The target is a thioesterase domain-containing protein from Actinomycetota, possibly a single domain of it: MTDMVTSGLDATLGFDYSTISGDGSVASFEAGAVHHQPYGIVHGGTYCALVESLASVSAAKWLQDKGLPASVVGVNNSTDFLKAVRSGRVTGRAVPIHRGRSQQLWQVDITDADDRLVAQGRVRLQNLDNRPS

The starting design is a minibinder of 93 residues: GEVELRLTIPLDPDVTDEEVLGLIGNLHLVGLEAHAAHKPKVRLRLTLDVDPDDPDRPPEVHALFTVTADSEAAARRTADDIEARARAAGIID

In silico complex, binder last:
């Protein structure tokens, strides 16, 4: 008998999904002390986590909408950090690049409260249901 | 208010690890979507019920969604949405 409690980094970092879609999800957080590196700007790792979350949720939703098991595993996350952010609402939007039978590739654009691009990432994911037996 | 929704999902005896992970992904998405749509807090607890001393008994996943909202009516609306989404995703009949 195994208990599983849904929790994790998304909840700890306060990621709030406003749209969940297999064509691209949207999530945001309010930048604050939990997100900061020691000098008071948002840590690059926060952006990596948001990029990974948005890509994974969007990829899984696309599989679910097609009647497939909604399980993916990230195999690469490449995120560029473009502008420093101290505070305010930070929003990520996922856009599919490739939604294949075996793998998916997603781009996530992250903007600050003034709609300036502050980070951008790409995630390659392996669809678990589509792997050869 | 707080509402619990319990789903019992029997598994085929020859289910693969990938199929189980896919089911977990489907349940998580259903909960996340209902939270995004209605904003009540949603928790999901999963238990895999396997009897290692009776390999003929099929395994089951027990999914417990706990919904917490400002009122019992709001929590129930979210729980009903979870059940509807689970049915639409083919998780339950």
């Amino acid at each position: 008998m195994t208990d599983m409690v849904t929790s994790g980094l998304d909840a700890t970092l306060g990621f709030d999904y406003s749209t969940i879609s297999g064509d691209g999800s949207v999530a945001s957080f309010e930048a604050g002390a939990v997100h900061h590196q020691p000098y008071g700007i948002v840590h690059g790792g926060t952006y990596c986590a948001l990029v990974e979350s948005l890509a994974s949720v969007s990829a899984a939703k696309w599989l679910q909408d097609k009647g497939l098991p909604a399980s993916v595993v990230g195999v690469n996350n490449s995120t560029d950090f473009l502008k420093a952010v101290r505070s305010g609402r930070v929003t990520g939007r996922a856009v599919p690049i490739h939604r294949g039978r075996s793998q998916q590739l997603w781009q996530v654009d992250i903007t600050d409260a003034d709609d300036r691009l502050v980070a951008q990432g790409r995630v390659r994911l392996q669809n678990l249901d589509n792997r050869p037996s | 208010g707080e509402v619990e929704l319990r789903l019992t999902i029997p598994l085929d005896p020859d289910v693969t690890d990938e199929e189980v992970l896919g089911l977990i992904g489907n349940l998580h998405l259903v909960g996340l979507e209902a939270h995004a749509a209605h904003k009540p807090k949603v928790r999901l607890r999963l238990t895999l019920d396997v009897d290692p001393d009776d390999p003929d008994r099929p395994p089951e996943v027990h999914a417990l969604f706990t919904v917490t909202a400002d009122s019992e009516a709001a929590a129930r609306r979210t729980a009903d949405d979870i059940e509807a989404r689970a049915r639409a995703a083919g998780i339950i009949d």

The site on the target comprises V57, A60, K61 and Q64 on a helical surface, D16 and Y17 in a strand, and the loop residues D3 to T6, I20 and L68 to S71. From the binder's first helix, I24 lies against target M4, N26 hydrogen-bonds to target Q64, L29 and L32 cover the helical surface, and E33 pairs with target K61. All structures and effects on binding described here come from computation, not from measurement. Each mutant is made from the best binder so far, called the template.

The first mutant combines N26Y and V30Y in the first helix. N26 hydrogen-bonds to target Q64 through both backbone and side chain, while V30 only grazes it. Against the template, the pair likely loses on binding. The complex cannot be modelled with confidence, perhaps because two aromatic rings crowd the space around target Q64.

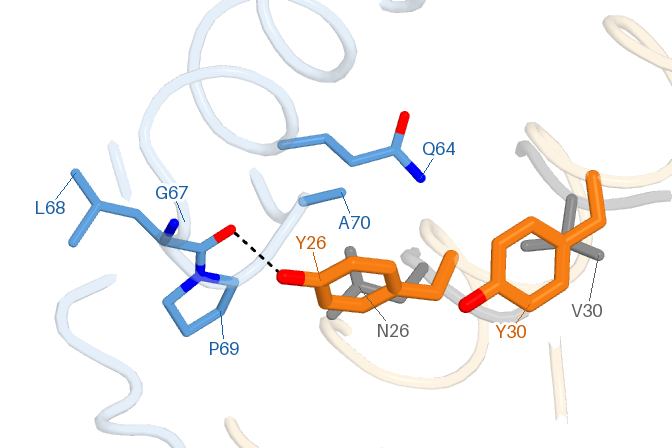
N26Y and V30Y near target Q64, P69 and A70, with old side chains in gray, new ones in orange and target residues in blue. These views use one predicted model apiece and draw its polar contacts as dashes; a bond that most other predictions lack is treated as absent in the text.

I24M and L48M replace an isoleucine resting on target M4 and a second-strand leucine that brushes target M1 and T2. With both in place, the target is predicted to be engaged less well than by the template. No reliable arrangement emerges, so the contacts offer no explanation.

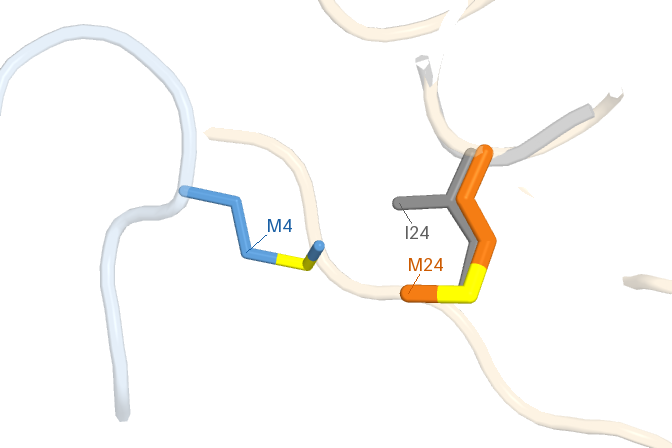
I24M beside target M4.

E33R comes with L48F. E33 lies against target I20 and K61 and forms a salt bridge with the lysine, whereas L48 is peripheral. One would expect this mutant to bind more weakly than the template. Its placement is uncertain. An arginine facing target K61 plausibly turns attraction into repulsion, although the phenylalanine may contribute.

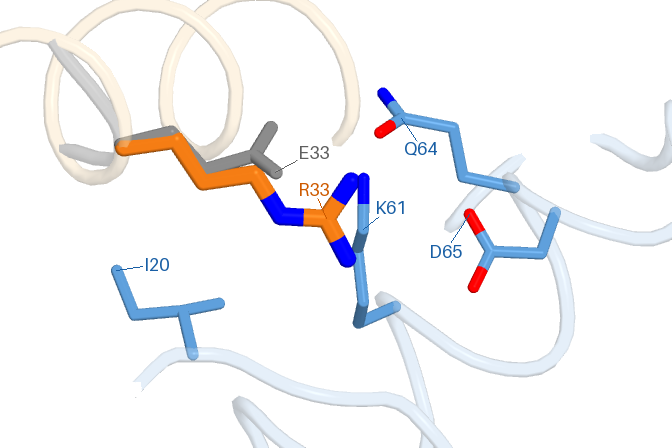
E33R, laid onto the template's pose, near target I20, K61 and D65.

N26F and E33Q alter the binder's polar partners for target Q64 and K61, respectively. Against the template, they likely lose on binding, and the prediction settles on no clear binding mode. Phenylalanine lacks the hydrogen-bonding amide and glutamine lacks the charge, so either could be responsible.

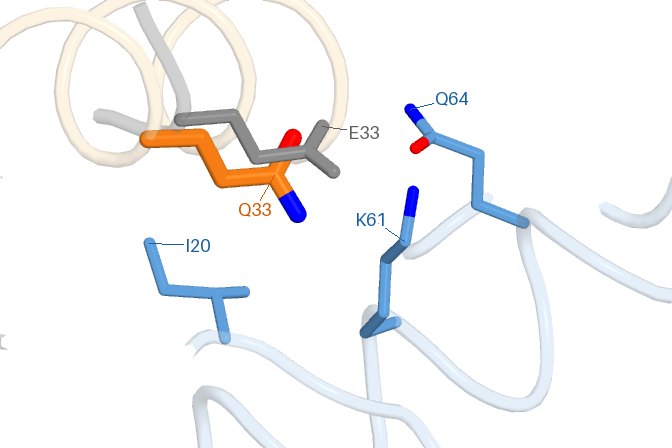
E33Q, laid onto the template's pose, near target I20, K61 and Q64.

G25S and K41P change a first-helix glycine that just reaches target A70 and a loop lysine with no lasting target contact. With these in place, the target is predicted to be engaged better than by the template. The binder shifts, and S25 rests on target A70 and S71, hydrogen-bonding to the latter, while P41 skims target M4. Binder N26 gains a hydrogen bond to the backbone of target A70, and binder E18 comes up against the like-charged target D129. A small hydroxyl seems well suited to the target loop, but its effect cannot be separated from the proline's. Both mutations enter the template.

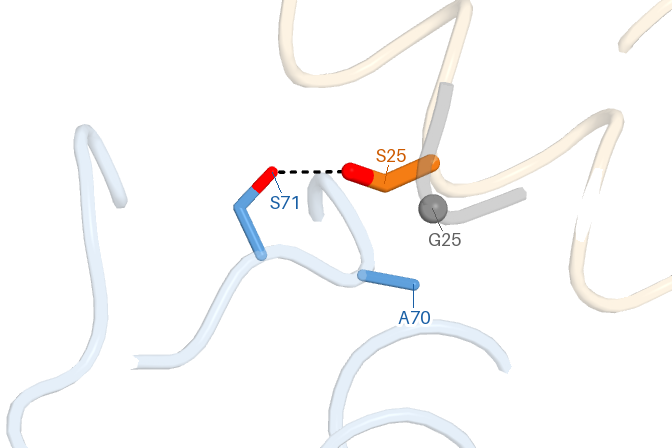
G25S beside target A70 and S71.

L29I changes a first-helix leucine seated on target A60, K61 and Q64. One would expect this mutant to bind far more weakly than the template. It has no dependable docked structure. Since the two side chains are isomers, shape is the likely cause: isoleucine branches nearer the backbone and may fit the target helix less well.

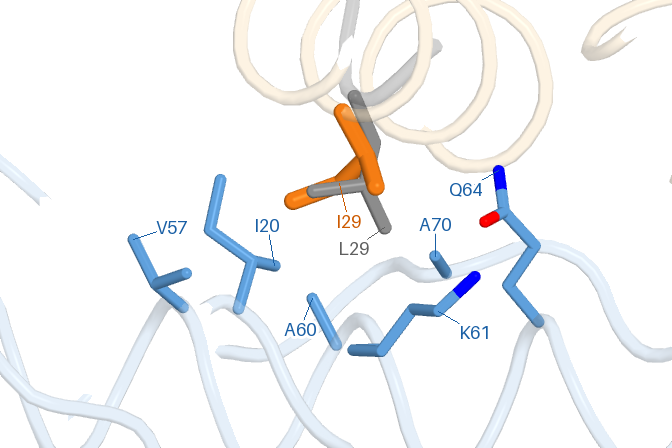
L29I among target V57, A60, K61 and Q64.

L29P alters the same leucine, together with L44Q in the second strand, where L44 shares a backbone hydrogen bond with target D3. Against the template, the pair likely loses heavily on binding, and the binder cannot be placed reliably. Proline probably distorts the helix and gives up the leucine's packing. Glutamine could in principle keep the backbone bond, but its own effect is unknown.

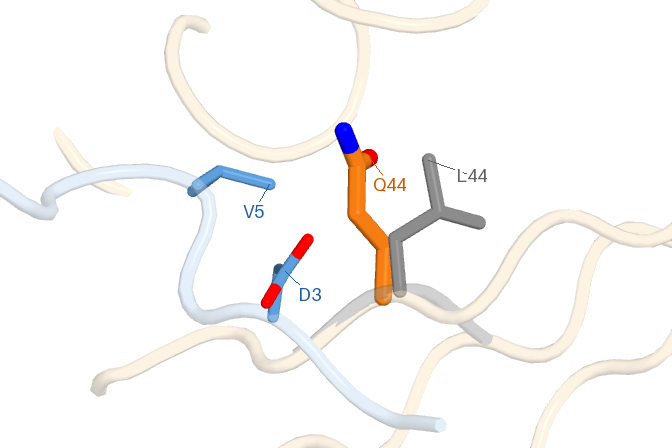
L44Q, laid onto the template's pose, near target D3 and V5.

N26S shortens a residue that now hydrogen-bonds to target Q64 and to the backbone of target A70. With serine in place, the target is predicted to be engaged less well than by the template. S26 keeps its backbone bond to target Q64 and its bond to target A70, but the side-chain bond to Q64 disappears. So do the bonds from binder S25 to target S71 and from binder K39 to target Y17. The longer amide appears to reach partners that one hydroxyl cannot serve together.

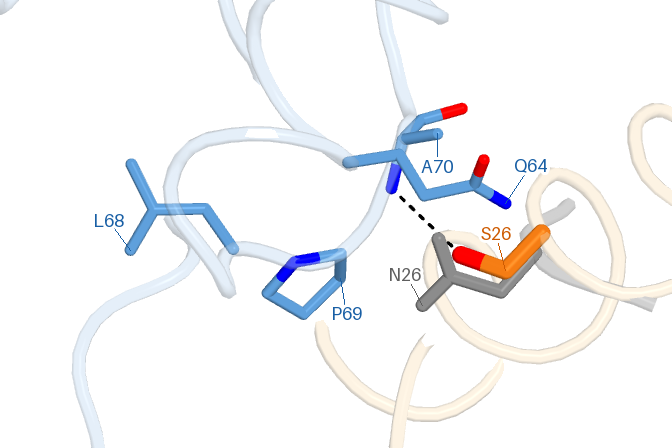
N26S near target Q64, L68, P69 and A70.

H35K replaces a first-helix histidine lying against target V5 and T6. One would expect this mutant to bind more weakly than the template. The new contacts are unresolved, but a flexible, charged chain may cover this uncharged patch less well than a flat ring.

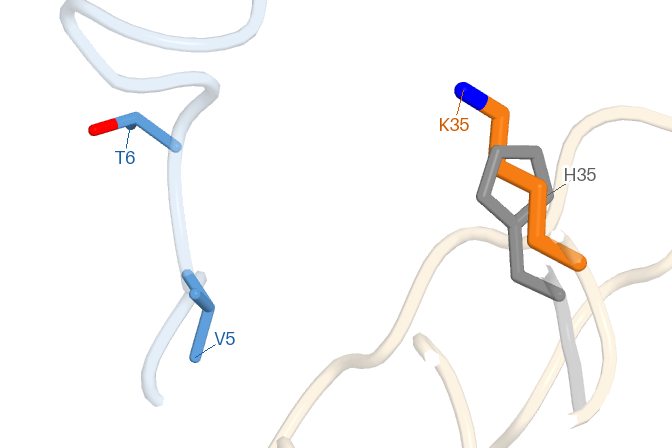
H35K beside target V5 and T6.

G31I is paired with K39N. G31, in the first helix, makes slight contact with target V5, while the loop residue K39 forms a salt bridge with target D16 and a hydrogen bond to the backbone of target Y17. Against the template, this mutant likely loses on binding by a wide margin. No trustworthy complex is obtained. Crowding near target V5, loss of the charge pair, or both could account for this.

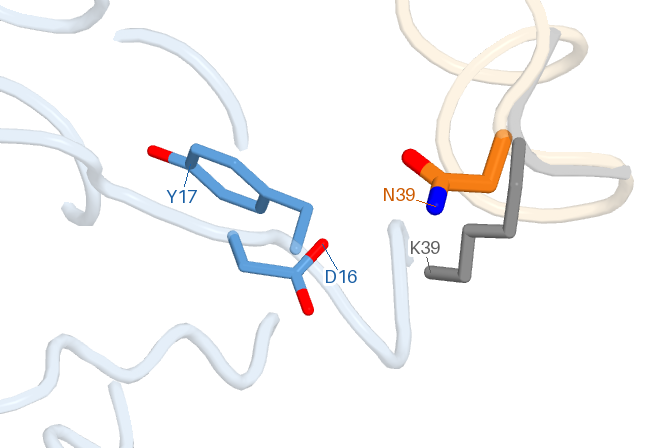
K39N, laid onto the template's pose, near target D16 and Y17.

L32V trims a first-helix leucine that contacts target I20 and V57. With valine in place, the target is predicted to be engaged far less well than by the template, and the binder's position becomes uncertain. Valine is shorter and less favorable in a helix, so it may fail to reach this hydrophobic patch.

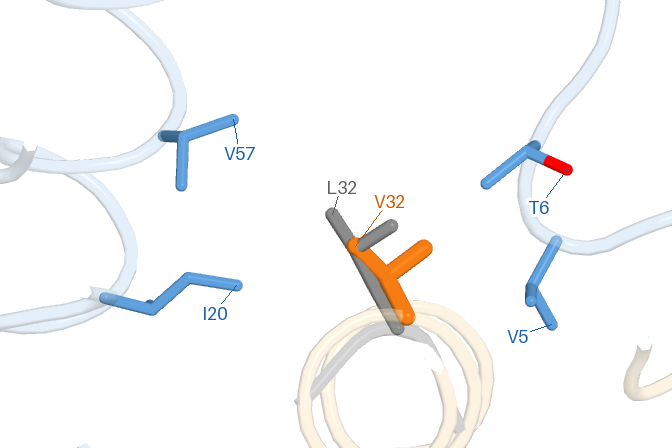
L32V, laid onto the template's pose, near target I20 and V57.

E18L replaces the first-helix glutamate that sits against target D129, acid beside acid. One would expect this mutant to bind far more weakly than the template. No convincing interface is modelled, and the earlier contacts do not explain why removing an apparent repulsion should hurt. The position may simply prefer a polar residue.

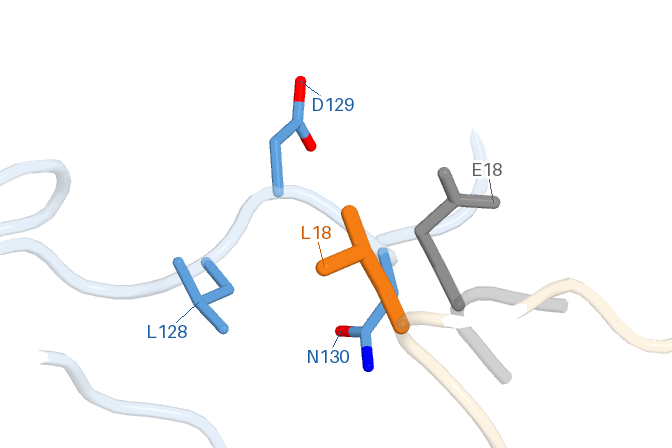
E18L near target L128, D129 and N130.

I24R changes a first-helix residue that touched target M4 at the start but has no persistent contact in the present template. Against the template, it likely wins on binding by a wide margin. R24 has no steady partner either, and packing is lost between binder E18, S25 and L32 and target D129, S71 and V57, respectively. The contacts therefore leave the gain unexplained. Arginine may suit an exposed position better, or be drawn from a distance toward target D3. I24R is carried into the template.

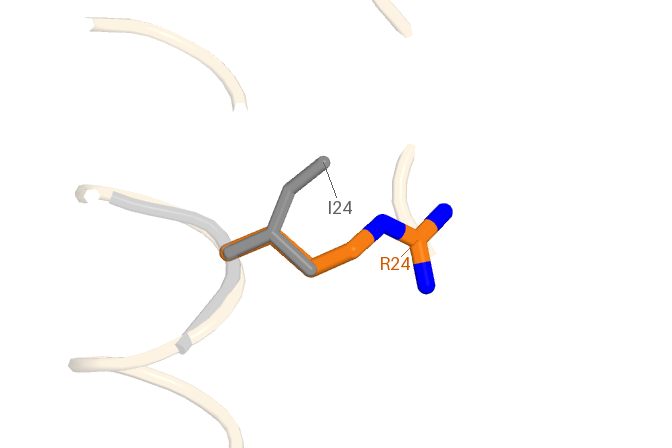
I24R, with no target residue close enough to be drawn.

S25T and L32F enlarge two side chains. S25 touches target A70 and hydrogen-bonds to target S71, and L32 now rests on target I20. With both in place, the target is predicted to be engaged less well than by the template. T25 stays against target A70 but loses the hydrogen bond, while F32 spreads over target T6, Y17, I20 and V57. The broader contact may not repay the lost bond, or the ring may itself fit poorly.

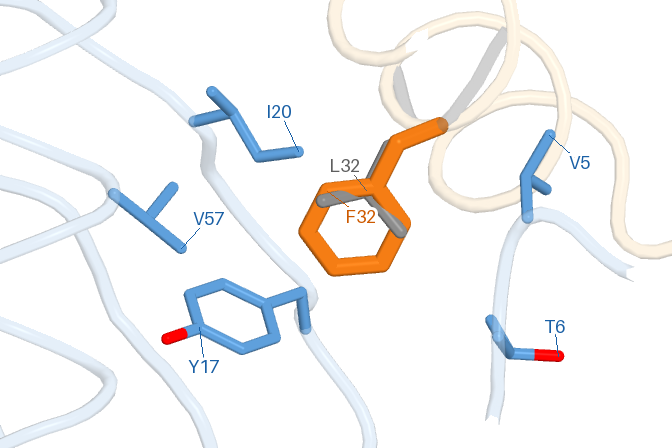
L32F among target T6, Y17, I20 and V57.

L21H and H28L both lie in the first helix. L21 grazes target S71, and H28 lies against target V5 and hydrogen-bonds to its backbone. One would expect this mutant to bind more weakly than the template. H21 only brushes target S71 and L128, and binder L28 only brushes target M4. Losing the hold on target V5 plausibly outweighs the gains elsewhere, which include a hydrogen bond from the backbone of binder V42 to target T6.

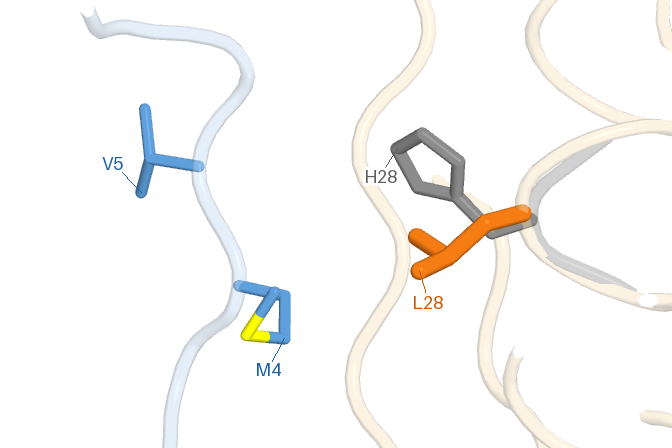
H28L beside target M4 and V5.

N26Q accompanies L44V. N26 bonds to target Q64 and A70 and now also touches target P69, while L44 pairs with the backbone of target D3. Against the template, the two likely lose heavily on binding. V44 keeps its bond, but Q26 retains only its backbone bond to target Q64, and binder S25 picks up a bond to the backbone of target A70. The extra methylene probably carries the amide out of position, although a cost from valine is not excluded.

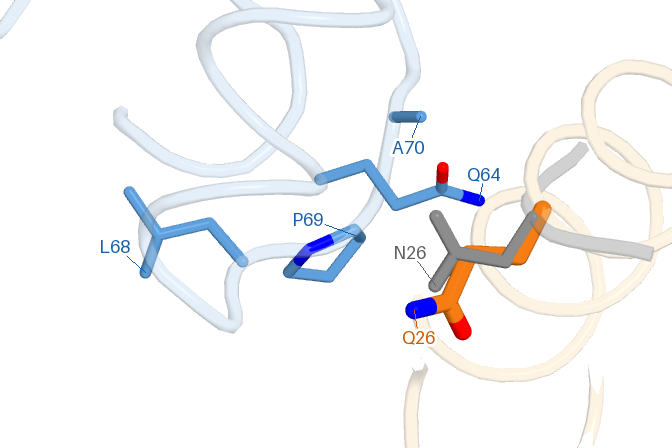
N26Q near target Q64, L68, P69 and A70.

E33D shortens the glutamate that lies along target I20 and K61 and pairs with the lysine, while A84S changes a second-helix residue without regular target contact. With both in place, the target is predicted to be engaged far less well than by the template. D33 keeps the salt bridge and the contact with target I20 but no longer packs against target K61, and S84 finds no steady partner. Charge alone may thus be insufficient, though both mutations could also weaken the binder's helices.

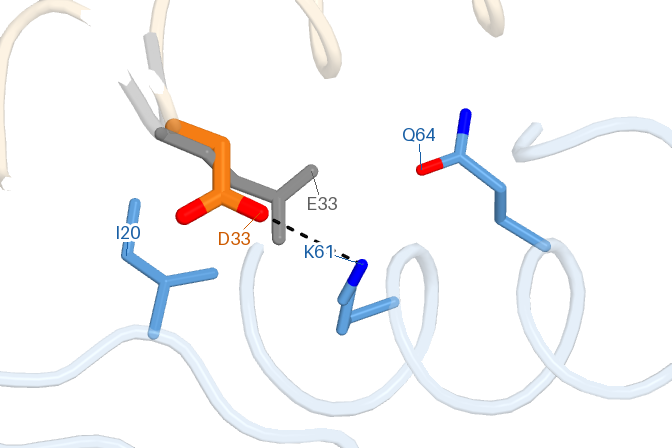
E33D near target I20, K61 and Q64.

L29K and V30S replace the leucine on target A60, K61 and Q64 and the valine at the edge of target Q64. One would expect this mutant to bind far more weakly than the template. Its binding mode is undetermined. A likely difficulty is that lysine brings a positive charge into a packed position next to target K61.

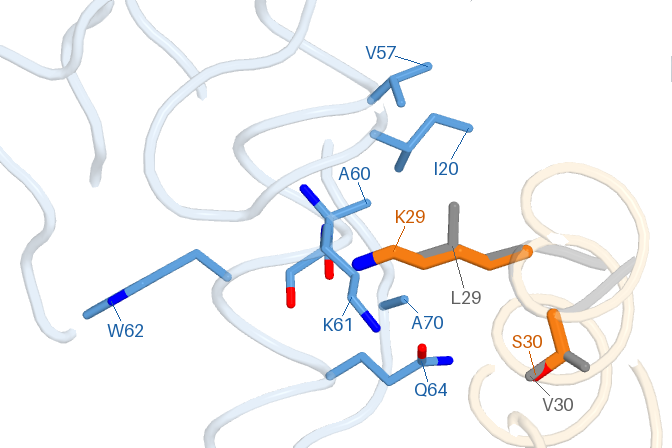
L29K and V30S, laid onto the template's pose, near target A60, K61 and Q64.

H28R and L29I change the histidine holding target V5 and the adjacent leucine on target A60, K61 and Q64. Against the template, the pair likely loses heavily on binding. R28 keeps the hydrogen bond to target V5 but not the packing, and I29 loses contact with target K61. Gains elsewhere, including a salt bridge from binder R24 to target D3, do not compensate. L29I alone was very costly in the previous template, so it may explain much of this result.

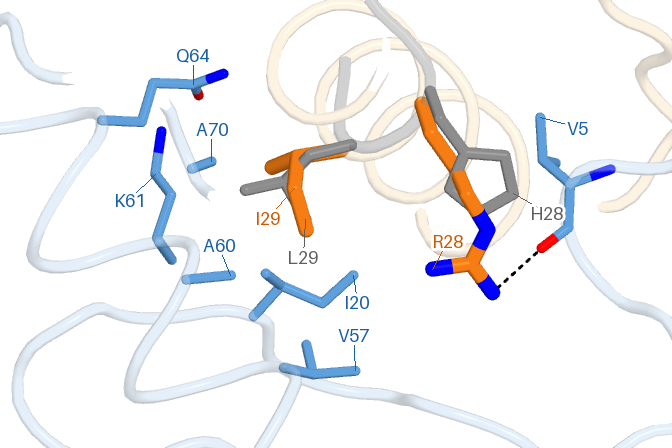
H28R and L29I near target V5, A60, K61 and Q64.

The best design overall carries G25S, K41P and I24R, and is predicted to bind far better than the start, with a confidently modelled interface: GEVELRLTIPLDPDVTDEEVLGLRSNLHLVGLEAHAAHKPPVRLRLTLDVDPDDPDRPPEVHALFTVTADSEAAARRTADDIEARARAAGIID

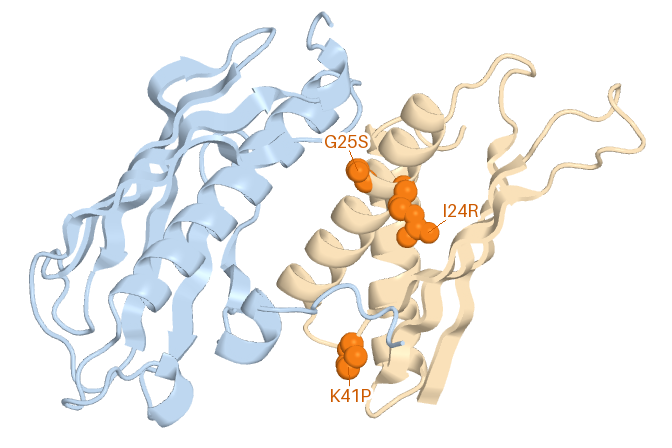
The whole final complex, with the target in pale blue, the binder in pale orange and side chains that differ from the start as orange spheres.

For this target, the predictions favor a binder helix whose side chains are closely matched to the site in length and shape. At its center they favor leucine at position 29 against target A60, K61 and Q64, leucine at 32 against target I20, and glutamate at 33 both packing and pairing with target K61. Toward one end, serine at 25 and asparagine at 26 supply hydrogen bonds to target S71, A70 and Q64. Histidines at 28 and 35 meet target V5 and T6, and lysine at 39 reaches target D16 and Y17. The binder's second strand adds backbone bonds from V42 and L44 to target V5 and D3. Arginine is favored over isoleucine at 24 despite having no steady contact, whereas proline at 41 is supported only jointly with serine at 25.

The predictions disfavor isoleucine at 29, valine at 32, serine at 26, lysine at 35 and leucine at 18, each tested alone. Paired mutations also argue, less directly, against a larger residue at 26, proline or lysine at 29, replacing the histidine at 28 or the lysine at 39, and shortening, neutralizing or reversing the charge of the acid at 33. Overall, they favor preserving this combination of leucine packing and well-placed polar groups over adding contacts at its expense.